Engineer: The target is an antibiotic biosynthesis monooxygenase from Mucilaginibacter: MSISVVASLECRRDAGNVLSAELRKLVIASQKEDGCINCQVYQSQDQPSHFFIEEEWADDAMLKKHRQTRHYKYFTHILPALLNHPADVKVHKRLN

The starting nanobody is: QVQLVESGGGLVQPGGSLRLSCAASRSISSFSIVGWYRQAPGKERESVASHLRGGPPKYADSVKGRFTISRDNAKNTVYLQMNSLKPEDTAVYYCTTVNLRRGEGSWGQGTQVTVSS

In silico complex, binder last:
């Protein structure tokens, strides 16, 4: 059963370019992982400081492996310097 | 590989002050982000203070107005000035540095801060 992860990020005023660049790196690395069904990142057009990550992983084991990768740990390490608030991360089971 | 060594922790009464130091094995002028995290017993490690070069420092809401992050490039040292300490500030404090250009982040081993009445 696949696992969906949705993350909402509110970027600091001065960090948008940095966050955008780091999100692109995260996506590229994540898409190369076994078990990555989908990984997409978005920036709100109306609220440019707001970013959104959508991921789908083959199962819980693959999501756990993802969270142990160097690129994931690095990304989560840098986030507090770039965001106004902690990221809102929610994990779902896909029903269809 | 950057080595980070924290110092300045200890036991202090509520309302007291401490200054934490983090000595780096390489020039800190190359780091895009410097920061301090803390981990209290039974809790997750949390960001306390961070500084993205080119912008203002950011602080956790629980420490705003009481803590100040700074760096001294000549001494390759990052500081955390901690004033008006509370028992809730008791934790192991970790220094961190990030070179965004290299995609590299480093942690120190931590220094214990205990605020006890």
């Amino acid at each position: 059963m696949s696992i969906s992860v949705v993350a909402s990020l509110e970027c600091r005023r001065d960090a948008g370019n940095v966050l955008s660049a780091e999100l692109r790196k995260l996506v590229i690395a994540s898409q190369k992982e076994d078990g990555c069904i989908n990984c997409q990142v978005y920036q709100s057009q109306d609220q440019p400081s707001h970013f959104f990550i959508e991921e789908e992983w083959a199962d819980d084991a693959m999501l756990k492996k993802h969270r142990q990768t160097r690129h994931y740990k690095y990304f989560t390490h840098i986030l507090p310097a770039l965001l106004n608030h902690p990221a809102d991360v929610k994990v779902h089971k896909r029903l269809n | 590989q950057v080595q980070l060594v924290e110092s300045g922790g200890g036991l202090v009464q509520p309302g007291g002050s401490l200054r934490l130091s983090c000595a780096a094995s390489r020039s800190i002028s190359s780091f895009s982000i410097v920061g301090w995290y803390r981990q209290a017993p039974g809790k997750e490690r949390e960001s306390v203070a961070s500084h993205l070069r080119g912008g203002p420092p950011k602080y956790a809401d629980s420490v705003k107005g009481r803590f100040t992050i700074s760096r001294d490039n000549a001494k390759n040292t990052v500081y955390l000035q901690m004033n008006s300490l509370k028992p809730e500030d008791t934790a192991v404090y970790y220094c961190t540095t990030v070179n965004l250009r290299r995609g590299e982040g480093s942690w120190g081993q931590g220094t214990q801060v205990t605020v006890s009445s």

Where do they meet?

Analyst: Along the target's helical residues Y74, H77, I78, P80 and A81, and around A15 and loop residues R12, L83 and N84. Numbering is sequential along each chain. All structures and binding outcomes here are computational predictions, presumably sensible guesses but not measured results.

Engineer: Take K58S/G103S. In CDR2, K58 lies against target R12, L83 and N84; in CDR3, G103 grazes Y74.

Analyst: The modelled interaction gets stronger, making this the working design. S58 hydrogen-bonds to target P80's backbone, S103 rests on Y74, and binder L100 gains a backbone hydrogen bond to K25. Either serine could be responsible.

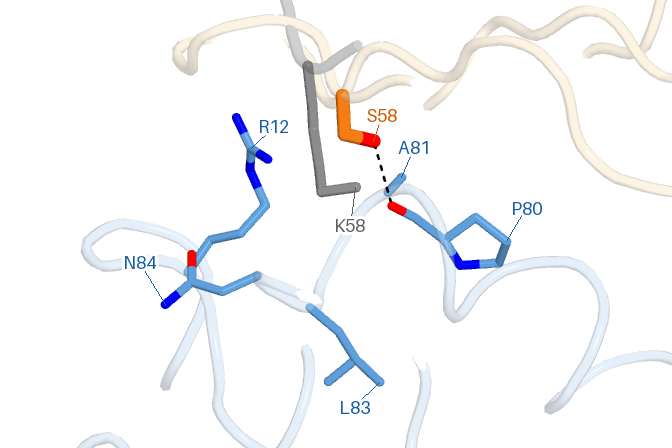
K58S near target R12, P80 and L83, with the old side chain gray, the new orange and target residues blue. In every panel, a dashed line is a polar contact in that particular model; the text counts only contacts that most of the models share.

Engineer: What about G55L, where the CDR2 glycine has no lasting contact?

Analyst: The modelled interaction gets much stronger, and this becomes the working design. L55 nestles against target R12, D14 and A15, probably burying enough surface to outweigh two lost contacts: binder L52 with A15, and S58 with P80.

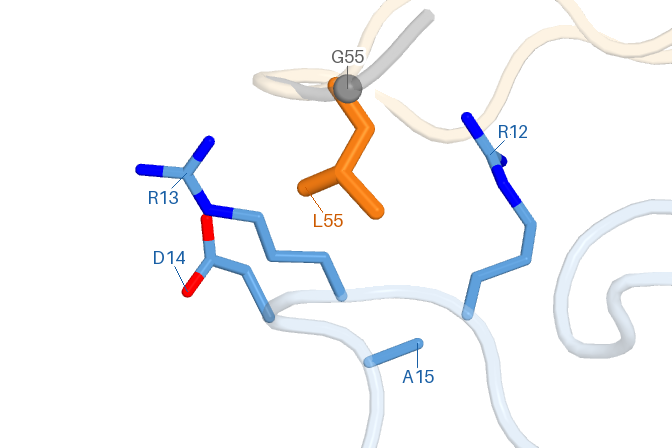
G55L beside target R12, D14 and A15.

Engineer: And L55D/P56Q/S103M? Besides that leucine, it replaces P56, whose backbone bonds to target R12, and S103, now touching K25 and Y74.

Analyst: Much weaker in the model, with no dependable pose. Aspartate might repel target D14, and methionine lacks serine's hydroxyl, but the effects are inseparable.

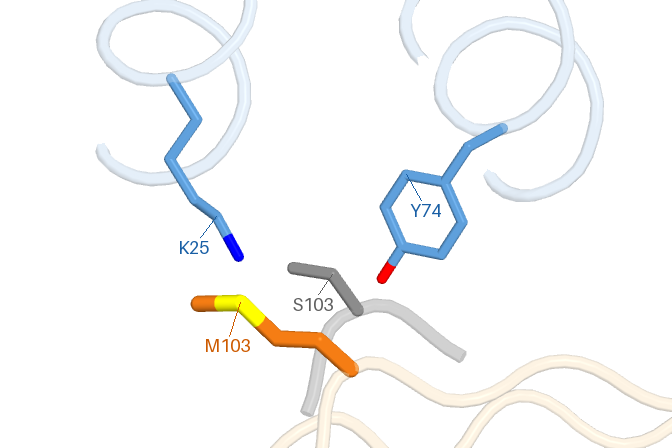
S103M overlaid on the earlier pose, near target K25 and Y74.

Engineer: S50K/V98F? CDR2's S50 touches target A81, while CDR3's V98 meets Y74 and I78.

Analyst: The modelled interaction weakens sharply, leaving the pose uncertain. Both replacements are larger and may crowd the helix.

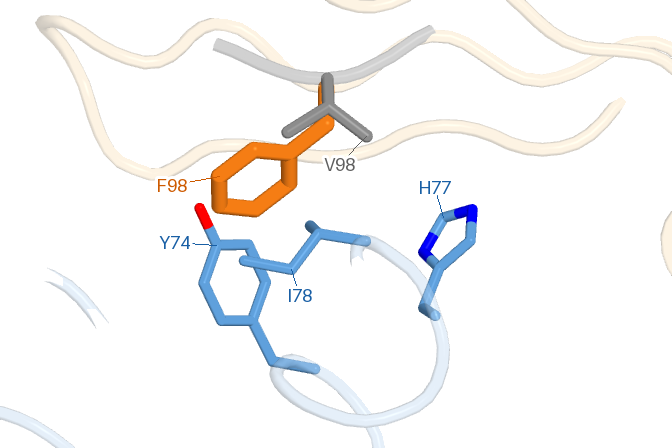
V98F overlaid on the earlier pose, near target Y74, H77 and I78.

Engineer: How does L55W/L100Y fare? L55 covers target R12, D14 and A15; L100 contacts E22, K25 and I78.

Analyst: The predicted interaction is far weaker, without a reliable placement. Either ring could be too bulky for a space that suits leucine.

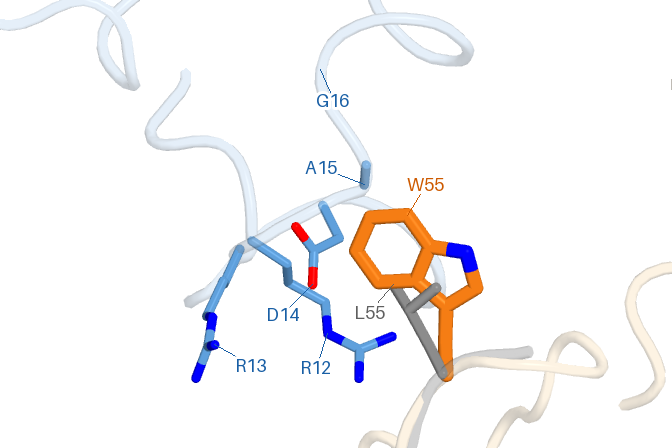
L55W overlaid on the earlier pose, near target R12, D14 and A15.

Engineer: Consider I33K/E104W. CDR1's I33 leans on target I78 and A81, and CDR3's E104 brushes Y74.

Analyst: Here the modelled interaction gets much weaker, and no clear pose emerges. Lysine beside a nonpolar patch may be costly, as may trading glutamate for a large ring.

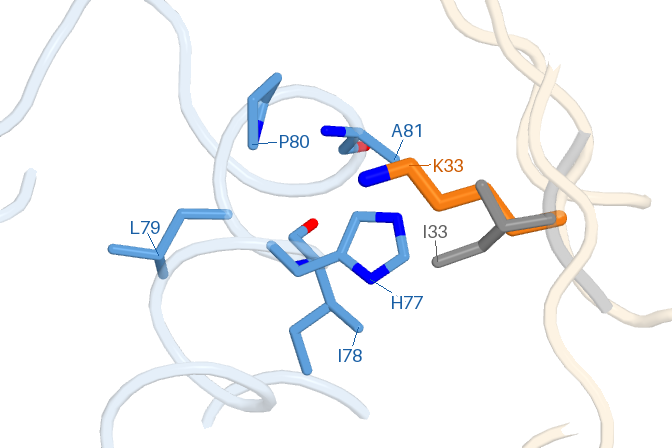
I33K overlaid on the earlier pose, near target I78 and A81.

Engineer: L55R/T96L/L100H replaces the leucines at 55 and 100, plus CDR3's T96, which hydrogen-bonds to target H77.

Analyst: It greatly weakens the modelled interaction, and the placement is doubtful. Leucine cannot make threonine's side-chain hydrogen bond, and arginine could repel target R12, though neither is isolated.

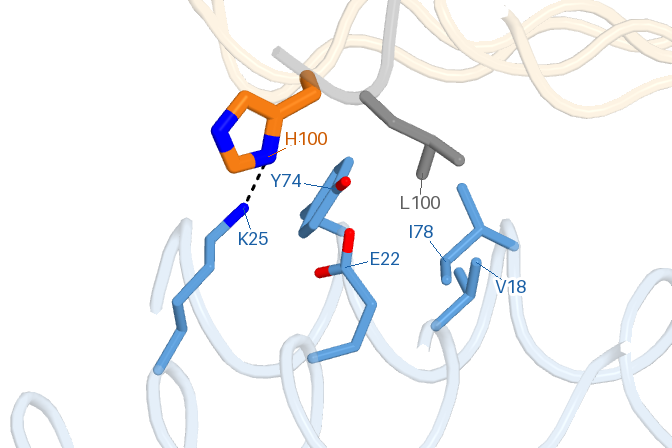
L100H near target E22, K25 and I78.

Engineer: What does L100G do alone, given L100's contacts with target E22, K25 and I78?

Analyst: The modelled interaction becomes much weaker. G100 only skims K25 and Y74, and binder S50's new contact with P80 does not compensate. The leucine's packing probably helps anchor CDR3.

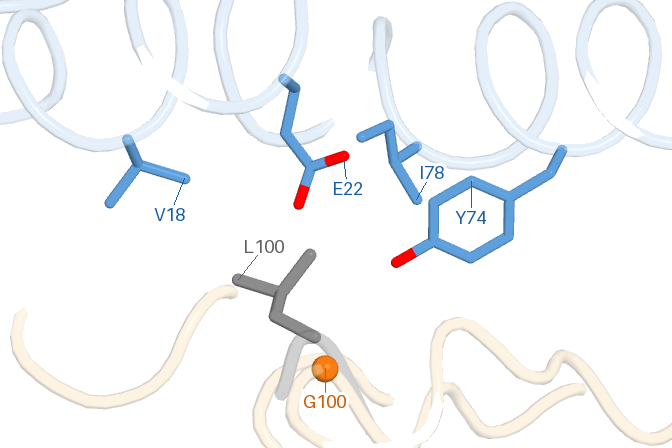
L100G near target E22, Y74 and I78.

Engineer: And S50A/P56A/L100F? The old residues touch target A81, R12, and the E22, K25 and I78 patch, respectively.

Analyst: Weaker, according to the model. All three keep their contacts and F100 adds V18, while binder S58 shifts its hydrogen bond from R12 to P80's backbone. The contacts don't clearly explain the decline.

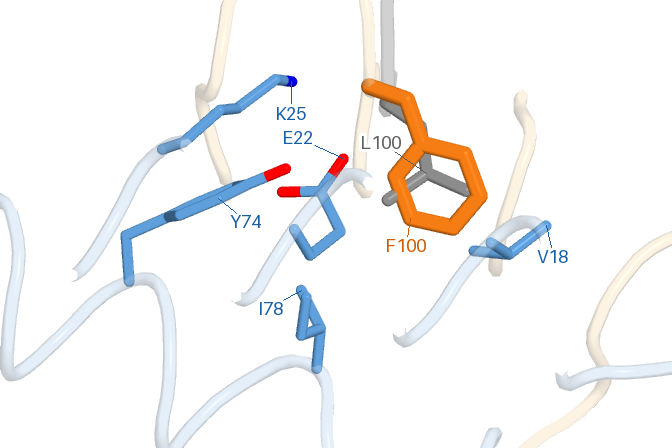
L100F near target V18, E22 and I78.

Engineer: What about S103L? The serine hydrogen-bonds to target K25 and rests on Y74.

Analyst: The modelled interaction weakens greatly. L103 touches both, but serine's hydrogen bond disappears, as does the one from binder L100's backbone to K25. A small polar residue apparently helps hold that lysine.

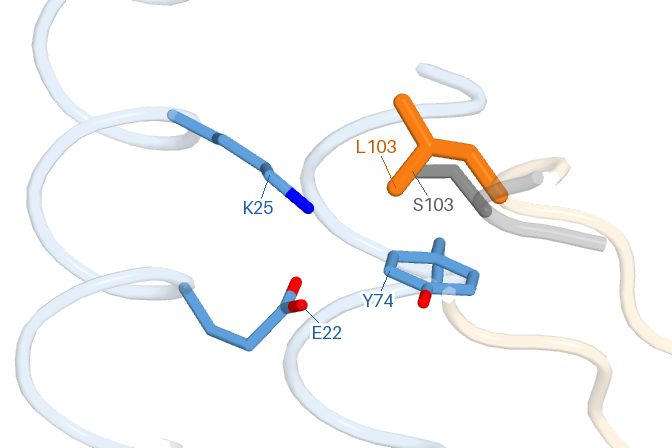
S103L near target K25 and Y74.

Engineer: L55F changes only the leucine lying on target R12, D14 and A15.

Analyst: That makes the modelled interaction far weaker, with no trustworthy pose. Hydrophobicity alone seems insufficient; a flat ring may not fit where branched leucine does.

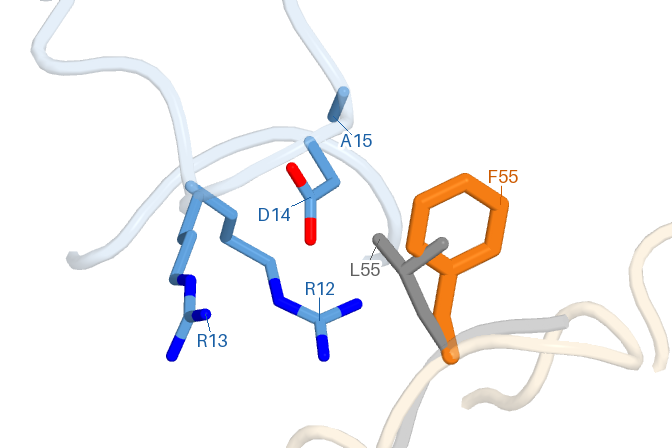
L55F overlaid on the earlier pose, near target R12, D14 and A15.

Engineer: P56L/P57L/G105A? P56's backbone bonds to target R12, P57 grazes it, and CDR3's G105 skims Y74 and H77.

Analyst: The predicted interaction is much weaker and its geometry unresolved. Losing two prolines may loosen CDR2, or alanine may restrict CDR3.

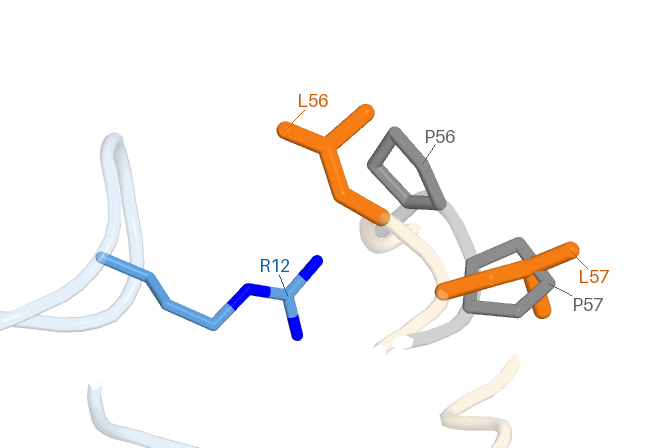
P56L and P57L overlaid on the earlier pose, near target R12.

Engineer: How about P56W/S58D/S103Y? P56 and S58 hydrogen-bond to target R12, and S103 to K25.

Analyst: The model gives a far weaker interaction and no convincing pose. Aspartate could in principle pair with R12, but two large rings come with it and may not fit.

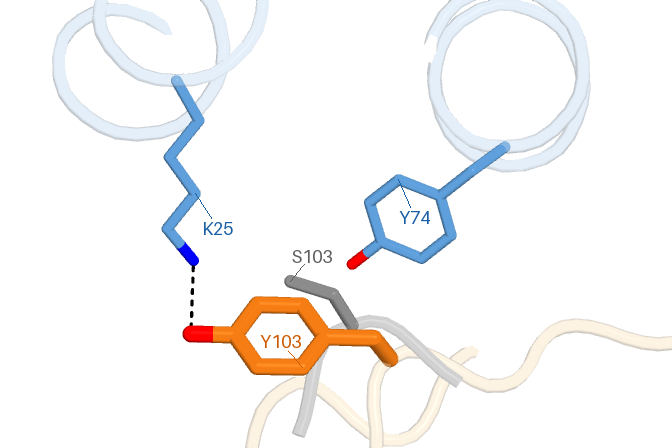
S103Y near target K25 and Y74.

Engineer: Take P56L/N99H. P56 has that backbone bond to target R12, and CDR3's N99 barely reaches Y74.

Analyst: The modelled interaction gets weaker. Both positions keep those contacts. Binder S50 gains target P80, L52 gains V18 and P57 bonds to R12, but L55 and S58 lose R12. CDR2 may settle less favorably without proline 56.

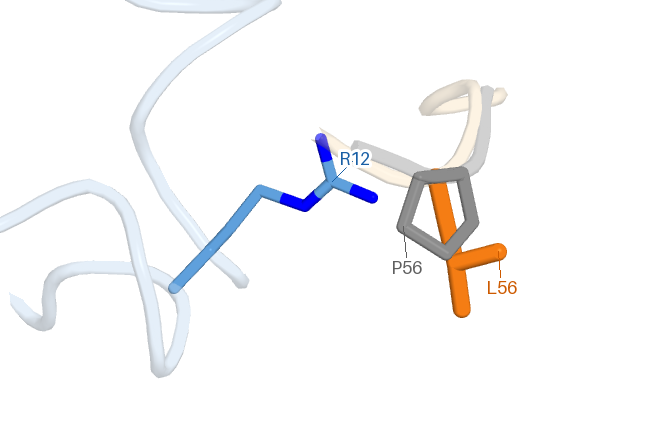
P56L beside target R12.

Engineer: L55Q/T96N? L55 sits on target R12, D14 and A15, and T96 bonds to H77.

Analyst: A much weaker modelled interaction results, with the pose in doubt. Glutamine is more polar than leucine, and asparagine may misplace the hydrogen bond; either could matter.

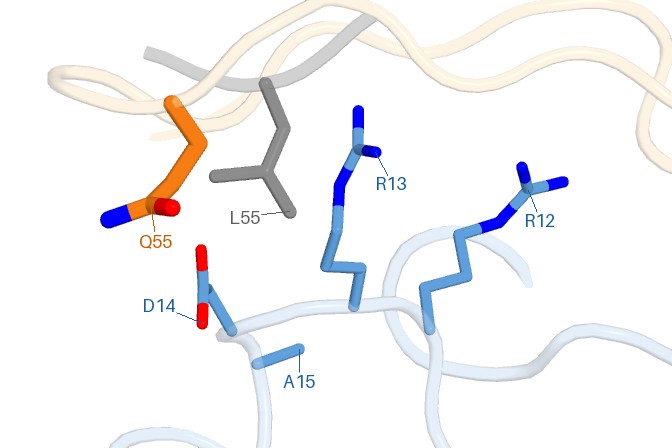
L55Q near target R12, D14 and A15.

Engineer: And S32D/I33E/S58K? CDR1's S32 has no persistent contact, I33 touches target I78 and A81, and S58 bonds to R12.

Analyst: The modelled interaction gets stronger, so this becomes the working design. D32 stays free, and E33 keeps only I78. K58 lies against R12 and N84 and hydrogen-bonds to the backbones of P80 and L83. Binder Y37 gains a bond to T76's backbone, W107 gains one to H77, and V98 reaches H77. Lysine's reach may help, but no substitution earns individual credit.

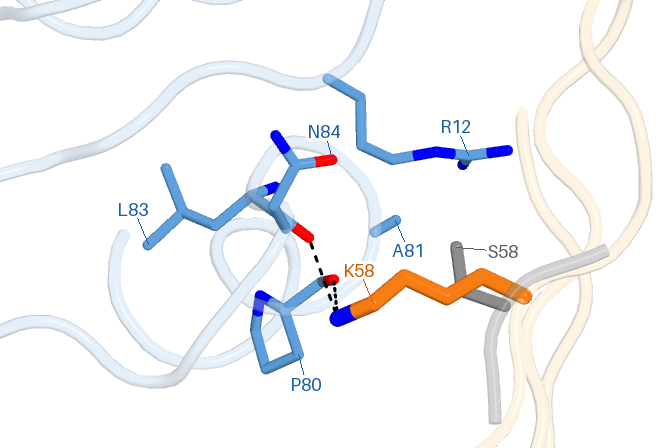
S58K near target R12, P80, L83 and N84.

Engineer: Which design comes out best overall?

Analyst: That mutant, which is S32D/I33E/G55L/G103S relative to the start, with K58 restored. Its predicted interaction is much stronger than the original's, and the model places it confidently.

Its sequence is: QVQLVESGGGLVQPGGSLRLSCAASRSISSFDEVGWYRQAPGKERESVASHLRGLPPKYADSVKGRFTISRDNAKNTVYLQMNSLKPEDTAVYYCTTVNLRRSEGSWGQGTQVTVSS

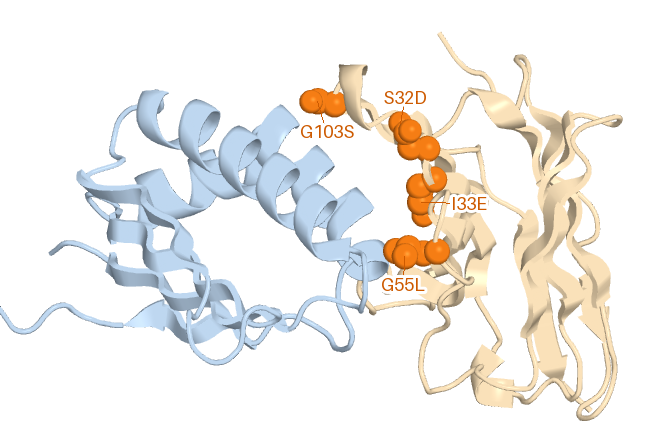
The final complex, with the target pale blue, the binder pale orange and side chains differing from the start as orange spheres.

Engineer: So what does this target want from a binder?

Analyst: The predictions favor leucine at binder 55 against target R12, D14 and A15, leucine at 100 against I78, and serine at 103 bonding to K25. Single substitutions support those three most directly.

With less certainty, they favor keeping binder Y37, T96, V98 and W107 around target H77, small residues at 47 and 50 against P80 and A81, and proline at 56 beside R12. Binder E104 forms a salt bridge with target R70 in the best design. Position 58 accepts serine or lysine, and acidic residues are tolerated at 32 and 33.

They disfavor phenylalanine at 55, glycine at 100 and leucine at 103. Other bulky or polar replacements for the two leucines also fare poorly in the model, though only in combinations.